An antibody Fv against ribosome-recycling factor from Finegoldia magna

The starting design is an antibody Fv that lies across loops and an adjoining helix of Finegoldia magna ribosome-recycling factor. Every structure and binding outcome described here is a computational prediction, not a measurement.

Target: MSKQILKDMETKADKTLHALKEELKTVRAGRANPSILDNIMVEYYGTSTPLKQVATISAPEARLLTIQPWDKSIMKEIEKQIQASNLGITPSNDGTIIRLPFPQLTEDRRKELTKVVKEYGEKSKVTIRSIRRDFVDDAKKMEKNAEISEDELHVLLDDIQSLTDKLTKEIDNIVTDKETELMEI

Starting design: VH: EVQLVQSGPEVKKPGASIKVSCRASGYTFTNDYVTWVRQAPGQGLEWMGWIDTNDGVTNSAQKFQGRVTMTTDTSTSTAYMEVRSLRSDDTAVYYCARIDLRDPADLGLEYWGQGTLVTVSS VL: DIVMTQSPLSLPVTLGQPASISCRSSRGLLNFFGFDSLNWFQQRPGQSPRRLIHNALFRDSGVPDRFSGSGSRTDFTLKISRVEAEDVGVYYCMQNYQLPFTFGQGTKVEIK

Co-folded model of the target and the binder:
């Protein structure tokens, strides 16, 4: 019975940790990753089609993407959509391959991104503390309803706090790993 | 210090053209977009377009395509914007503004010229 | 084109009191680097615009710390923690997420 409360708490908290990891994927230091083009749509025979469905996208170097369309007729459409995007990158075209060179971020912008990462981490900890409060309240209700003893309540509250401390540390590690990644580039 | 100094105010008749200059100082001119924004009297701000100061490639808002020409002279660090076939509704203050292309995470309009009032009247 | 909608369009304020201006975009503005591509400008009477905030959250150098930006995705706010007489003017938001860049309608801040 008390083991189920801890399992339920861990399940909710894992969703918070997953959400944090997904948020941190949006924070980039200008490394070339084919996934940045996932949202690029091109007109192909009158249909808005994802770029990755009509071209090979590769990252041969840390700050270079290449796009090789399977059909050369869409080269200009691809360039148009990239120029209109929020990438801040001017494509170059040699007639068969489009190259996207990524400029390096300034130190000031890396510091601003580090602040964004820290704020995501703190928001995640606020959510974990809210989850802890809910499960503490549930545990206290169980004791009041005689589902568990006072001694069992004390053990359960200690276990809830230990899980909270573990999750908070895990958030700190996730944030620190991302901060290290941003400063290395 | 970064400065953008624009040419003085002008009065034009409908059908004429106007060429506004924007002289840049305090930075390396050739790593930027020079952006043009206008403001009709009592109205808000309207983005007109930009020019890449390295290769002269331009982008303009669709409503200005065909009437607006943007150029640069790198020897004087000066950008130019010309509006042809002026109409009375082209009366506005015309601003130049800088985008530093070496900072791709901040492509906003950090530095502005003082503005150039262009009045189009009969 | 991305539509930028400001509210209120007119904001009478009392000196020393806080003020808040809202800006909404017709689509999300999150760019490749993880910043929201949203800027705030101040235009004092008779002057050119001055940028206060870039990337939704970050004060430009030399901008007083009473100005702050917040929000994400489509909903953004400029706050002035304590309005001073020099803060009179029109405030604009602008997206630089995609071309053409577009501005909000402006919010005129006046001392009552």
């Amino acid at each position: 019975m008390s083991k189920q409360i801890l399992k339920d708490m861990e399940t909710k908290a894992d969703k918070t940790l997953h959400a944090l990891k997904e948020e941190l994927k949006t924070v980039r230091a200008g490394r070339a990753n084919p996934s940045i083009l996932d949202n690029i749509m091109v007109e192909y025979y009158g249909t808005s089609t994802p770029l990755k469905q009509v071209a090979t996208i590769s990252a041969p170097e840390a700050r270079l993407l290449t796009i090789q369309p399977w059909d050369k007729s869409i080269m200009k459409e691809i360039e148009k959509q990239i120029q209109a995007s929020n990438l801040g990158i001017t494509p170059s075209n040699d007639g068969t391959i489009i190259r996207l060179p990524f400029p390096q971020l300034t130190e000031d912008r890396r510091k601003e991104l580090t602040k964004v990462v820290k704020e995501y981490g703190e928001k995640s900890k606020v959510t974990i503390r809210s989850i802890r409060r809910d499960f503490v309240d549930d545990a206290k209700k169980m004791e009041k309803n005689a589902e568990i003893s006072e001694d069992e309540l004390h053990v359960l509250l200690d276990d809830i706090q230990s899980l909270t401390d573990k999750l908070t540390k895990e958030i700190d590690n996730i944030v620190t790993d991302k901060e290290t990644e941003l400063m290395e580039i | 210090e970064v400065q953008l100094v624009q040419s003085g105010p002008e009065v034009k008749k409908p059908g004429a053209s106007i060429k506004v200059s924007c002289r840049a100082s305090g930075y390396t001119f050739t790593n930027d977009y020079v952006t043009w924004v206008r403001q009709a009297p009592g109205q808000g701000l309207e983005w007109m377009g930009w020019i890449d100061t390295n290769d002269g490639v331009t982008n303009s808002a669709q409503k200005f395509q065909g009437r607006v020409t943007m150029t640069t002279d790198t020897s004087t660090s000066t950008a130019y914007m010309e509006v042809r076939s002026l109409r009375s509704d082209d009366t506005a203050v015309y601003y130049c503004a800088r985008i530093d292309l070496r900072d791709p995470a901040d492509l906003g309009l950090e530095y502005w010229g003082q503005g150039t009032l262009v009045t189009v009247s009969s | 084109d991305i539509v930028m909608t400001q509210s209120p369009l007119s904001l009478p304020v009392t000196l020393g009191q806080p003020a808040s201006i809202s800006c909404r975009s017709s689509r999300g503005l999150l760019n490749f680097f993880g910043f929201d591509s949203l800027n705030w400008f101040q235009q004092r009477p008779g002057q050119s615009p001055r940028r206060l905030i870039h990337n939704a959250l970050f004060r430009d150098s030399g901008v007083p710390d009473r100005f702050s930006g917040s929000g994400s995705r489509t909903d953004f706010t400029l706050k002035i923690s304590r309005v001073e007489a020099e803060d009179v003017g029109v405030y604009y938001c602008m997206q630089n997420y995609q071309l053409p860049f577009t501005f909000g309608q402006g919010t005129k801040v006046e001392i009552k």

Numbering runs sequentially along each chain and follows no antibody scheme. Binder residues are marked VH or VL, and unmarked residues belong to the target.

In CDR-L1, VL Phe32, Phe33 and Gly34 make backbone hydrogen bonds to Arg28 and Thr26, with the two rings packed around Gly30. VL Phe35, His54 and Phe58 meet the helix bearing Arg109, Glu112, Leu113 and Val116. From CDR-H3, VH Asp103 and Asp106 form salt bridges with Arg109, while VL Arg51 brings a like charge close to it. Each step mutates the template, the best design so far, and is compared with it.

1. As a result of VH D103N, VH P104M and VL F35K, predicted affinity falls steeply. The variant has no reliable pose, so we can only consider what is given up: a salt bridge to Arg109, proline packing on Pro103, and a ring against Glu112 and Leu113. Removing an acid and adding a lysine near Arg109 is plausibly unfavorable, but the three effects cannot be separated.

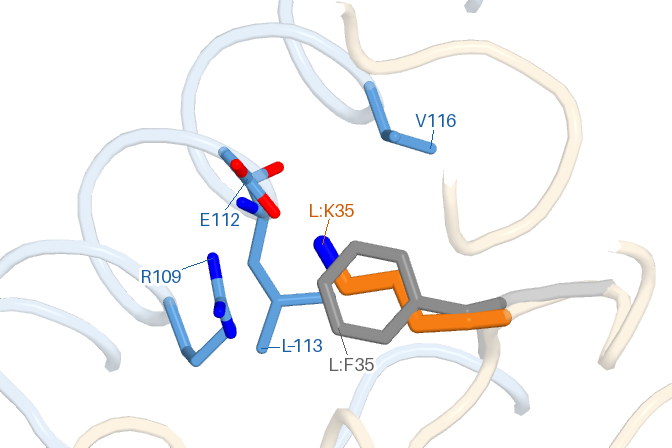
VL F35K, laid onto the template's pose near Arg109, Glu112, Leu113 and Val116, with the old side chain gray, the new one orange and target residues blue. Throughout, dashed lines are the polar contacts of just the one model drawn; the description keeps to bonds found in a majority of the models.

2. Taken alone, VH D52N is predicted to bind more tightly, and it becomes the template. The CDR-H2 aspartate has no consistent contact, and the asparagine only grazes Thr90. Elsewhere, VL Arg51 no longer sits close to Arg109. A neutral amide may be easier to bury than a carboxylate, though the contacts explain little of the gain.

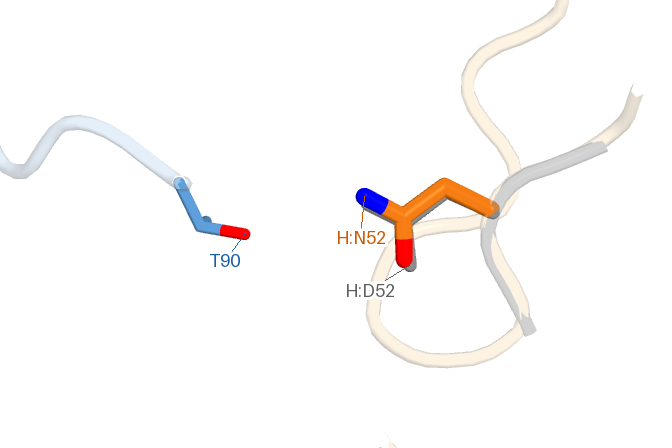
VH D52N beside Thr90, with the old binder laid onto the new pose.

3. For VH L101V with VL F32Y and F33Y, the computed verdict is neutral, and the template stays. VL Tyr32 adds a hydrogen bond to the Arg31 backbone and trades packing on Phe102 for Asn33. VL Tyr33 reproduces the phenylalanine's contacts, and VH Val101 is as marginal near Gly88 as the leucine. Both rings appear to have room for a hydroxyl.

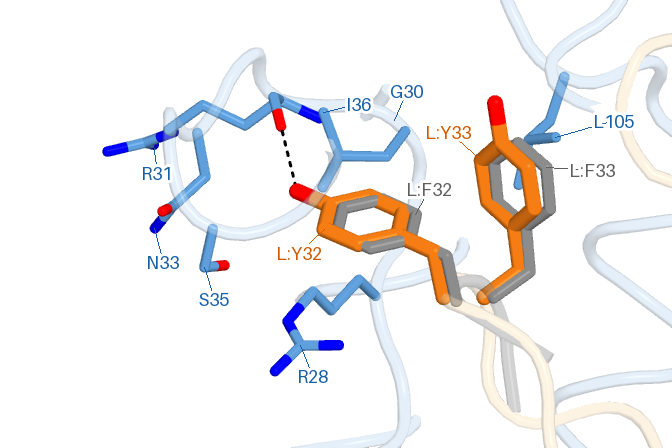
VL F32Y and F33Y among Arg28, Gly30, Arg31, Asn33, Ile36 and Leu105.

4. With VL F35K, F58H and N96H, predicted affinity drops sharply, and no dependable pose emerges. In the template, the two phenylalanines cover the helix from Arg109 to Val116, and the VL Asn96 backbone bonds to Asn86. Polar replacements probably cover that surface poorly. F35K recurs from step 1, which makes it a suspect without isolating it.

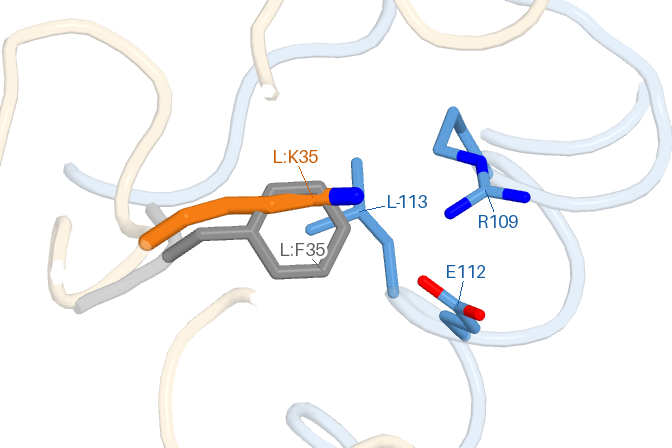
VL F35K, laid onto the template's pose beside Arg109, Glu112 and Leu113.

5. The variant carrying VH D55A and L107I is expected to bind far less tightly, and its pose shifts. VH Asp55 hydrogen-bonds to Gln83, whereas the alanine rests on Asn93. VH Leu107 packs on Asn86, whereas the isoleucine only brushes Gly88 and Thr90. VH Tyr33 finds new contacts, but VH Val57 leaves Gln83, and VH Asp103 and Ala105 stop packing on Arg109. The lost polar group or the new branching could each unsettle the fit.

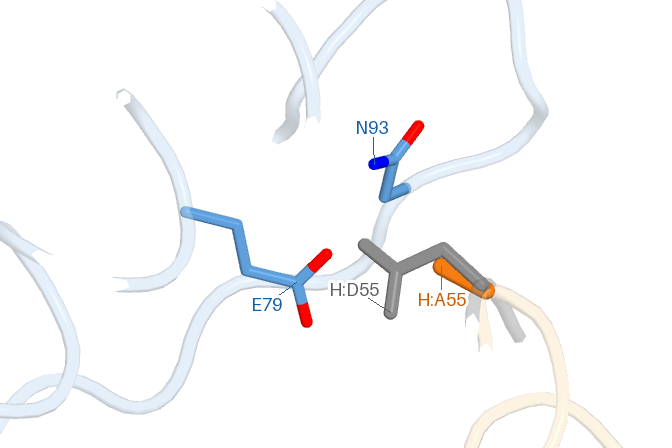
VH D55A near Glu79 and Asn93, with the old binder laid onto the new pose.

6. The computed verdict on VH L101K with VL F35W and Q98N is a heavy loss, with no trustworthy pose. VH Leu101 and VL Gln98 are only marginal contacts in the template, while VL Phe35 packs on Arg109, Glu112 and Leu113. Tryptophan may be too bulky there, although a new charge in CDR-H3 could also be responsible.

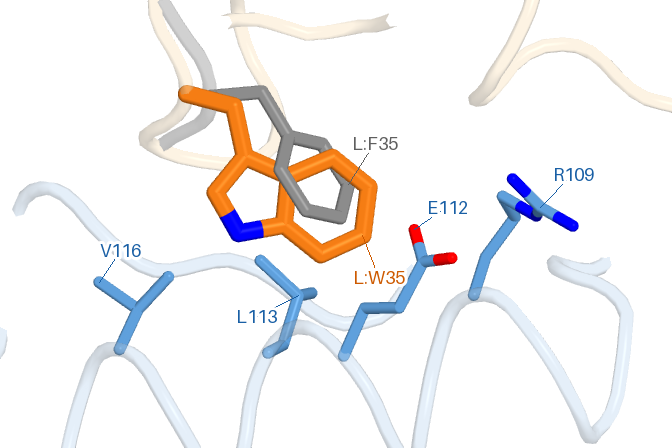
VL F35W, laid onto the template's pose near Arg109, Glu112, Leu113 and Val116.

7. As a result of VH N54Y, VH L107I and VL Q98S, predicted affinity decreases greatly. VH Asn54 just reaches Thr90, while the tyrosine packs on Asn93 and Asp94 and bonds to the latter's backbone. VL Ser98 stays marginal at Asn86. The pose shifts, however, losing the same packing on Asn86, Gln83 and Arg109 as in step 5. The shared L107I suggests that leucine's shape matters, and the new contacts evidently do not compensate.

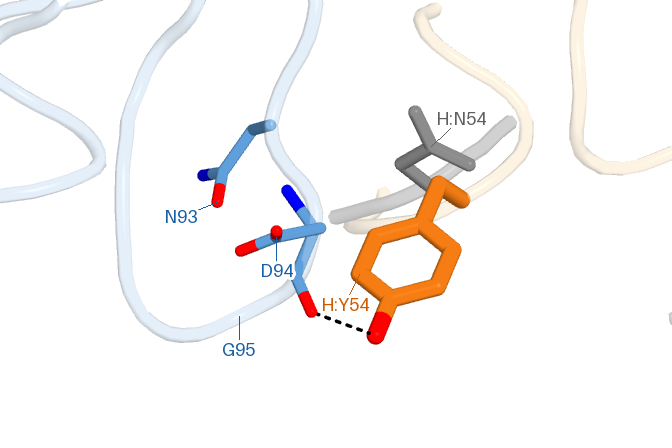
VH N54Y near Asn93, Asp94 and Gly95, with the old binder laid onto the new pose.

8. Taken together, VL H54M and N96R are predicted to bind much less tightly. The framework histidine hydrogen-bonds to Arg109 and Glu112, which methionine cannot mimic, and the VL Asn96 backbone bond to Asn86 also goes. Neither replacement keeps a stable contact. The Fv shifts, and VH Asp103 loses its salt bridge to Arg109, so either original residue may help hold the orientation.

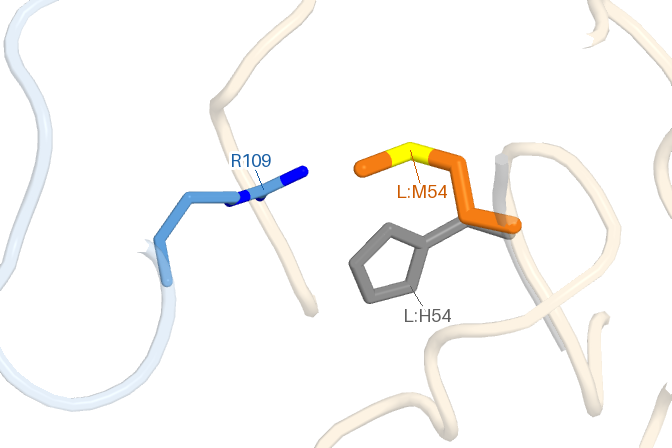
VL H54M near Arg109, with the old binder laid onto the new pose.

9. For VH V57I with VL F32Y, the computed verdict is a gain, and both enter the template. The larger isoleucine extends the valine's packing on Gln83 to Lys80. VL Tyr32 gives up Phe102, keeps Arg28 and Ile36, and again bonds to the Arg31 backbone. Since F32Y was part of a neutral set in step 3, the isoleucine may matter more, but neither is tested alone.

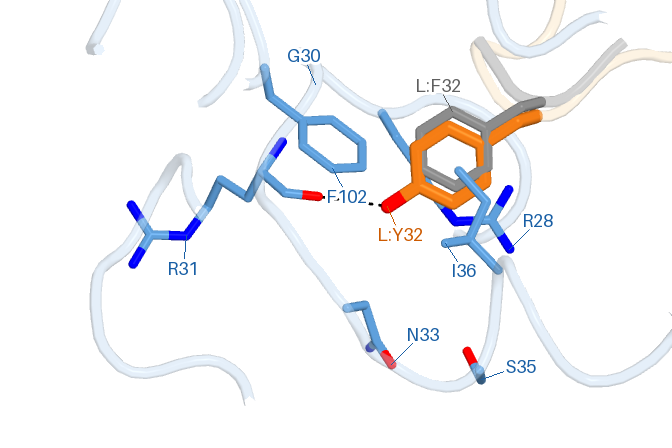
VL F32Y among Arg28, Gly30, Arg31, Ile36 and Phe102.

10. With VL L99N, predicted affinity holds, and the template is unchanged. The CDR-L3 leucine packs on Ala84, while the asparagine only skims Ala84 and Asn86. VH Trp50 gains packing on Gln83 and VL His54 on Glu112, perhaps offsetting a small loss.

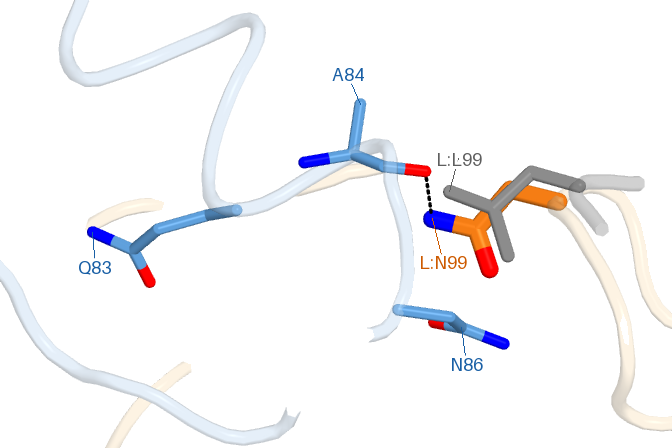
VL L99N beside Gln83, Ala84 and Asn86.

11. The variant with VH N31D and VL F33Y may well bind as tightly as the template in the model, and it is not carried forward. VH Asp31 loses the asparagine's slight contact with Thr90, while VH Asn59 gains a bond to the Lys80 backbone. VL Tyr33 keeps the backbone bond to Arg28 and packing on Gly30 and Leu105, so its hydroxyl seems to add little.

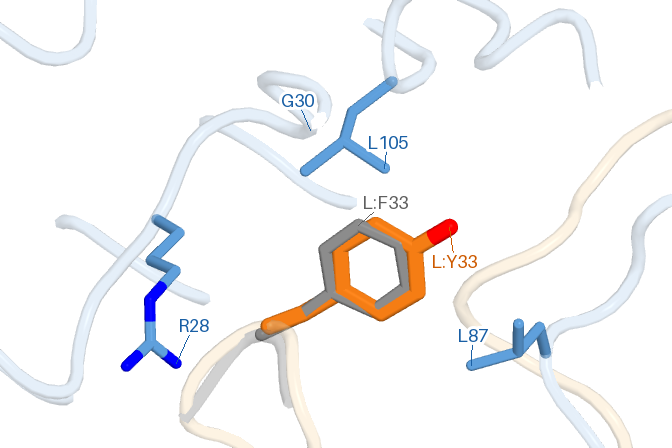
VL F33Y among Arg28, Gly30, Leu87 and Leu105.

12. The computed verdict on VL Y97K is neutral, so the template stands. Tyrosine and lysine both lie at the fringe of Asn86, and VH Asp106 loses packing on Arg109 without evident cost. Tolerance of so different a side chain suggests that this one contributes little.

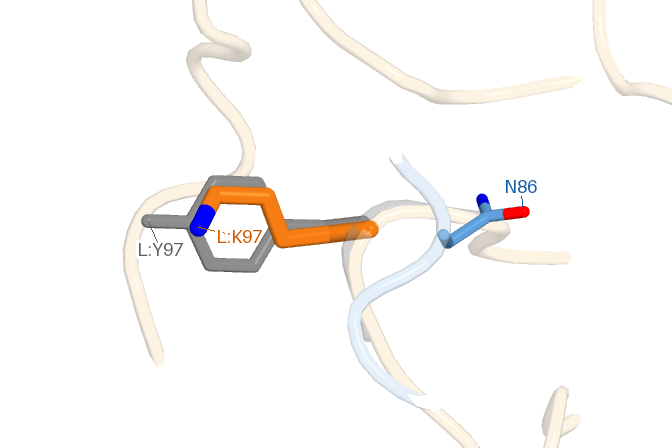
VL Y97K beside Asn86.

13. As a result of VH Y33L, predicted affinity decreases. The CDR-H1 tyrosine packs on Gln83 and hydrogen-bonds to it, while the shorter, nonpolar leucine makes no lasting contact. VH Asn52 also loses the bonds it makes in this template to Gln83 and Thr90, and VH Asn59 leaves Ala84. This single mutation suggests that the tyrosine supports the surrounding polar network.

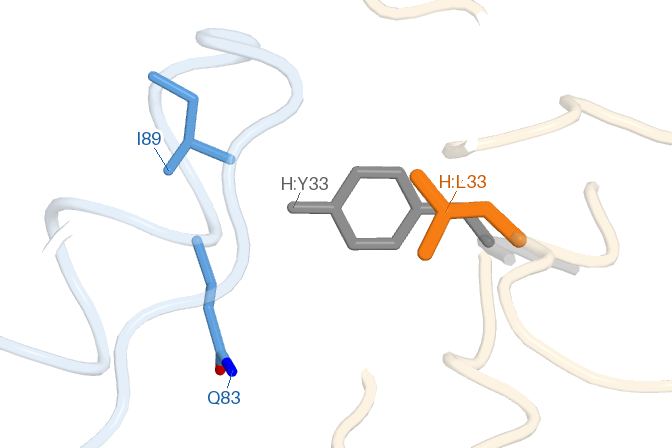
VH Y33L near Gln83 and Ile89.

14. Combined, VL F33L and F58H are expected to bind less tightly. VL Leu33 keeps Leu105 but loses Gly30 and the backbone bond to Arg28. VL His58 packs on Glu112 and bonds to its backbone, yet gives up Lys115 and Val116. Despite new contacts elsewhere, VH Leu101 and Asp103 lose packing on Gly88 and Arg109. Both smaller side chains cover less surface, so either could account for the decline.

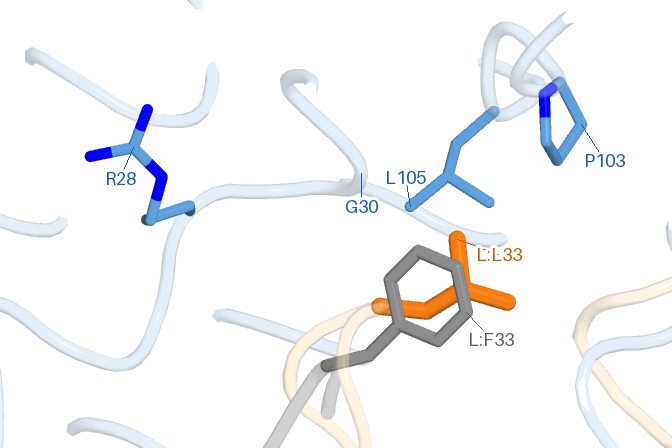
VL F33L among Arg28, Gly30, Pro103 and Leu105.

15. For VH D55N with VL F33Y and L57Q, the computed verdict is a gain, and all three join the template. VH Asp55 bonds to Gln83 but sits near the like-charged Glu79. The asparagine sheds that charge and keeps only light contacts, while VH Asn54, Ile57 and Asn59 gain contacts with Thr90, Gln83 and Lys80, respectively. VL Gln57 bonds to Glu119, where leucine had no consistent partner. VL Tyr33 again changes no contacts, so the two amides are the likelier contributors.

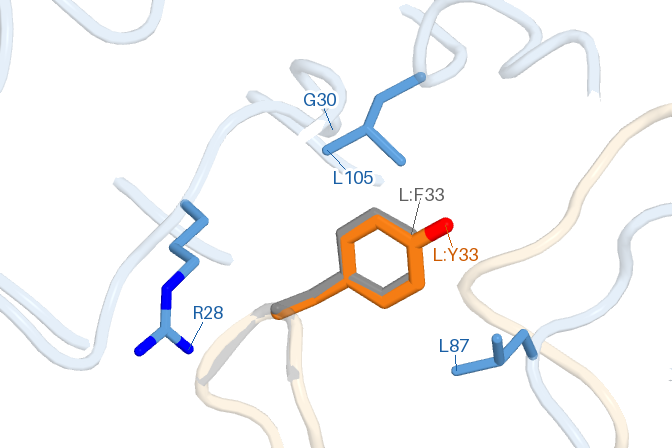
VL F33Y beside Arg28, Gly30, Leu87 and Leu105.

16. With VH T58S, VH D103N and VL F35G, predicted affinity falls. VH Ser58 loses the threonine's backbone bond to Lys80. VH Asn103 keeps Thr106 but loses both packing and the salt bridge at Arg109. VL Gly35 scarcely reaches Arg109, where the ring spanned Arg109 to Val116. Each mutation removes an interaction, so the cost cannot be assigned to one.

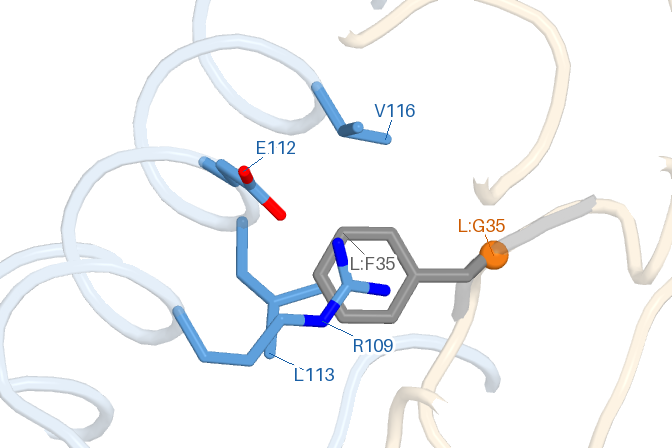
VL F35G facing Arg109, Glu112, Leu113 and Val116.

17. Together, VH Y33L and VL Y32Q are predicted to bind less tightly than the template. The leucine again loses Gln83, and hydrogen bonds from VH Asn31 and Asn52 disappear. VL Gln32 retains only Ile36, giving up Arg28 and Arg31. The ring probably seats CDR-L1, but Y33L was costly by itself, so the glutamine's share is uncertain.

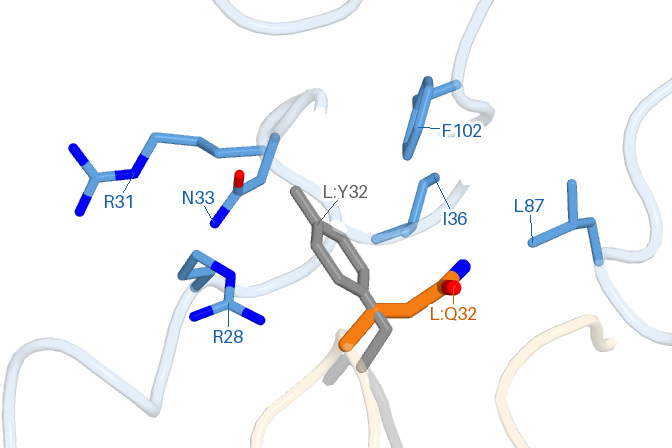
VL Y32Q among Arg28, Arg31, Asn33, Ile36, Leu87 and Phe102.

The best design is the template from step 15, carrying VH D52N, D55N and V57I with VL F32Y, F33Y and L57Q. It has a confidently modelled interface and is predicted to bind far better than the start.

Final design: VH: EVQLVQSGPEVKKPGASIKVSCRASGYTFTNDYVTWVRQAPGQGLEWMGWINTNNGITNSAQKFQGRVTMTTDTSTSTAYMEVRSLRSDDTAVYYCARIDLRDPADLGLEYWGQGTLVTVSS VL: DIVMTQSPLSLPVTLGQPASISCRSSRGLLNYYGFDSLNWFQQRPGQSPRRLIHNAQFRDSGVPDRFSGSGSRTDFTLKISRVEAEDVGVYYCMQNYQLPFTFGQGTKVEIK

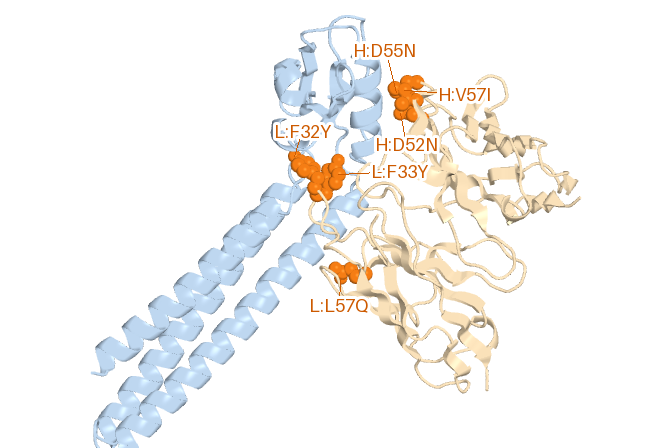
The final complex, with the target pale blue, the binder pale orange and side chains that differ from the start as orange spheres.

Around Glu79, Gln83 and Thr90, the predictions favor tyrosine at VH 33, neutral amides at VH 52 and 55, and isoleucine at VH 57. Only the first two positions are tested singly. Along the Arg28 loop, they favor aromatic rings at VL 32 and 33, with tyrosine at VL 32 adding a bond to the Arg31 backbone.

On the helix from Arg109 to Glu119, they favor phenylalanines at VL 35 and 58, histidine at VL 54, glutamine at VL 57 and an acid at VH 103. Near Asn86, they favor keeping VH Leu107 and VL Asn96, while VL 97 and 99 tolerate the polar substitutions tried. The changes to avoid are shrinking the interface rings, replacing VL Phe35, returning acids to VH 52 or 55, and gaining new contacts at the expense of the hold on Arg109. Most of these cautions come from combined mutations and remain inferences.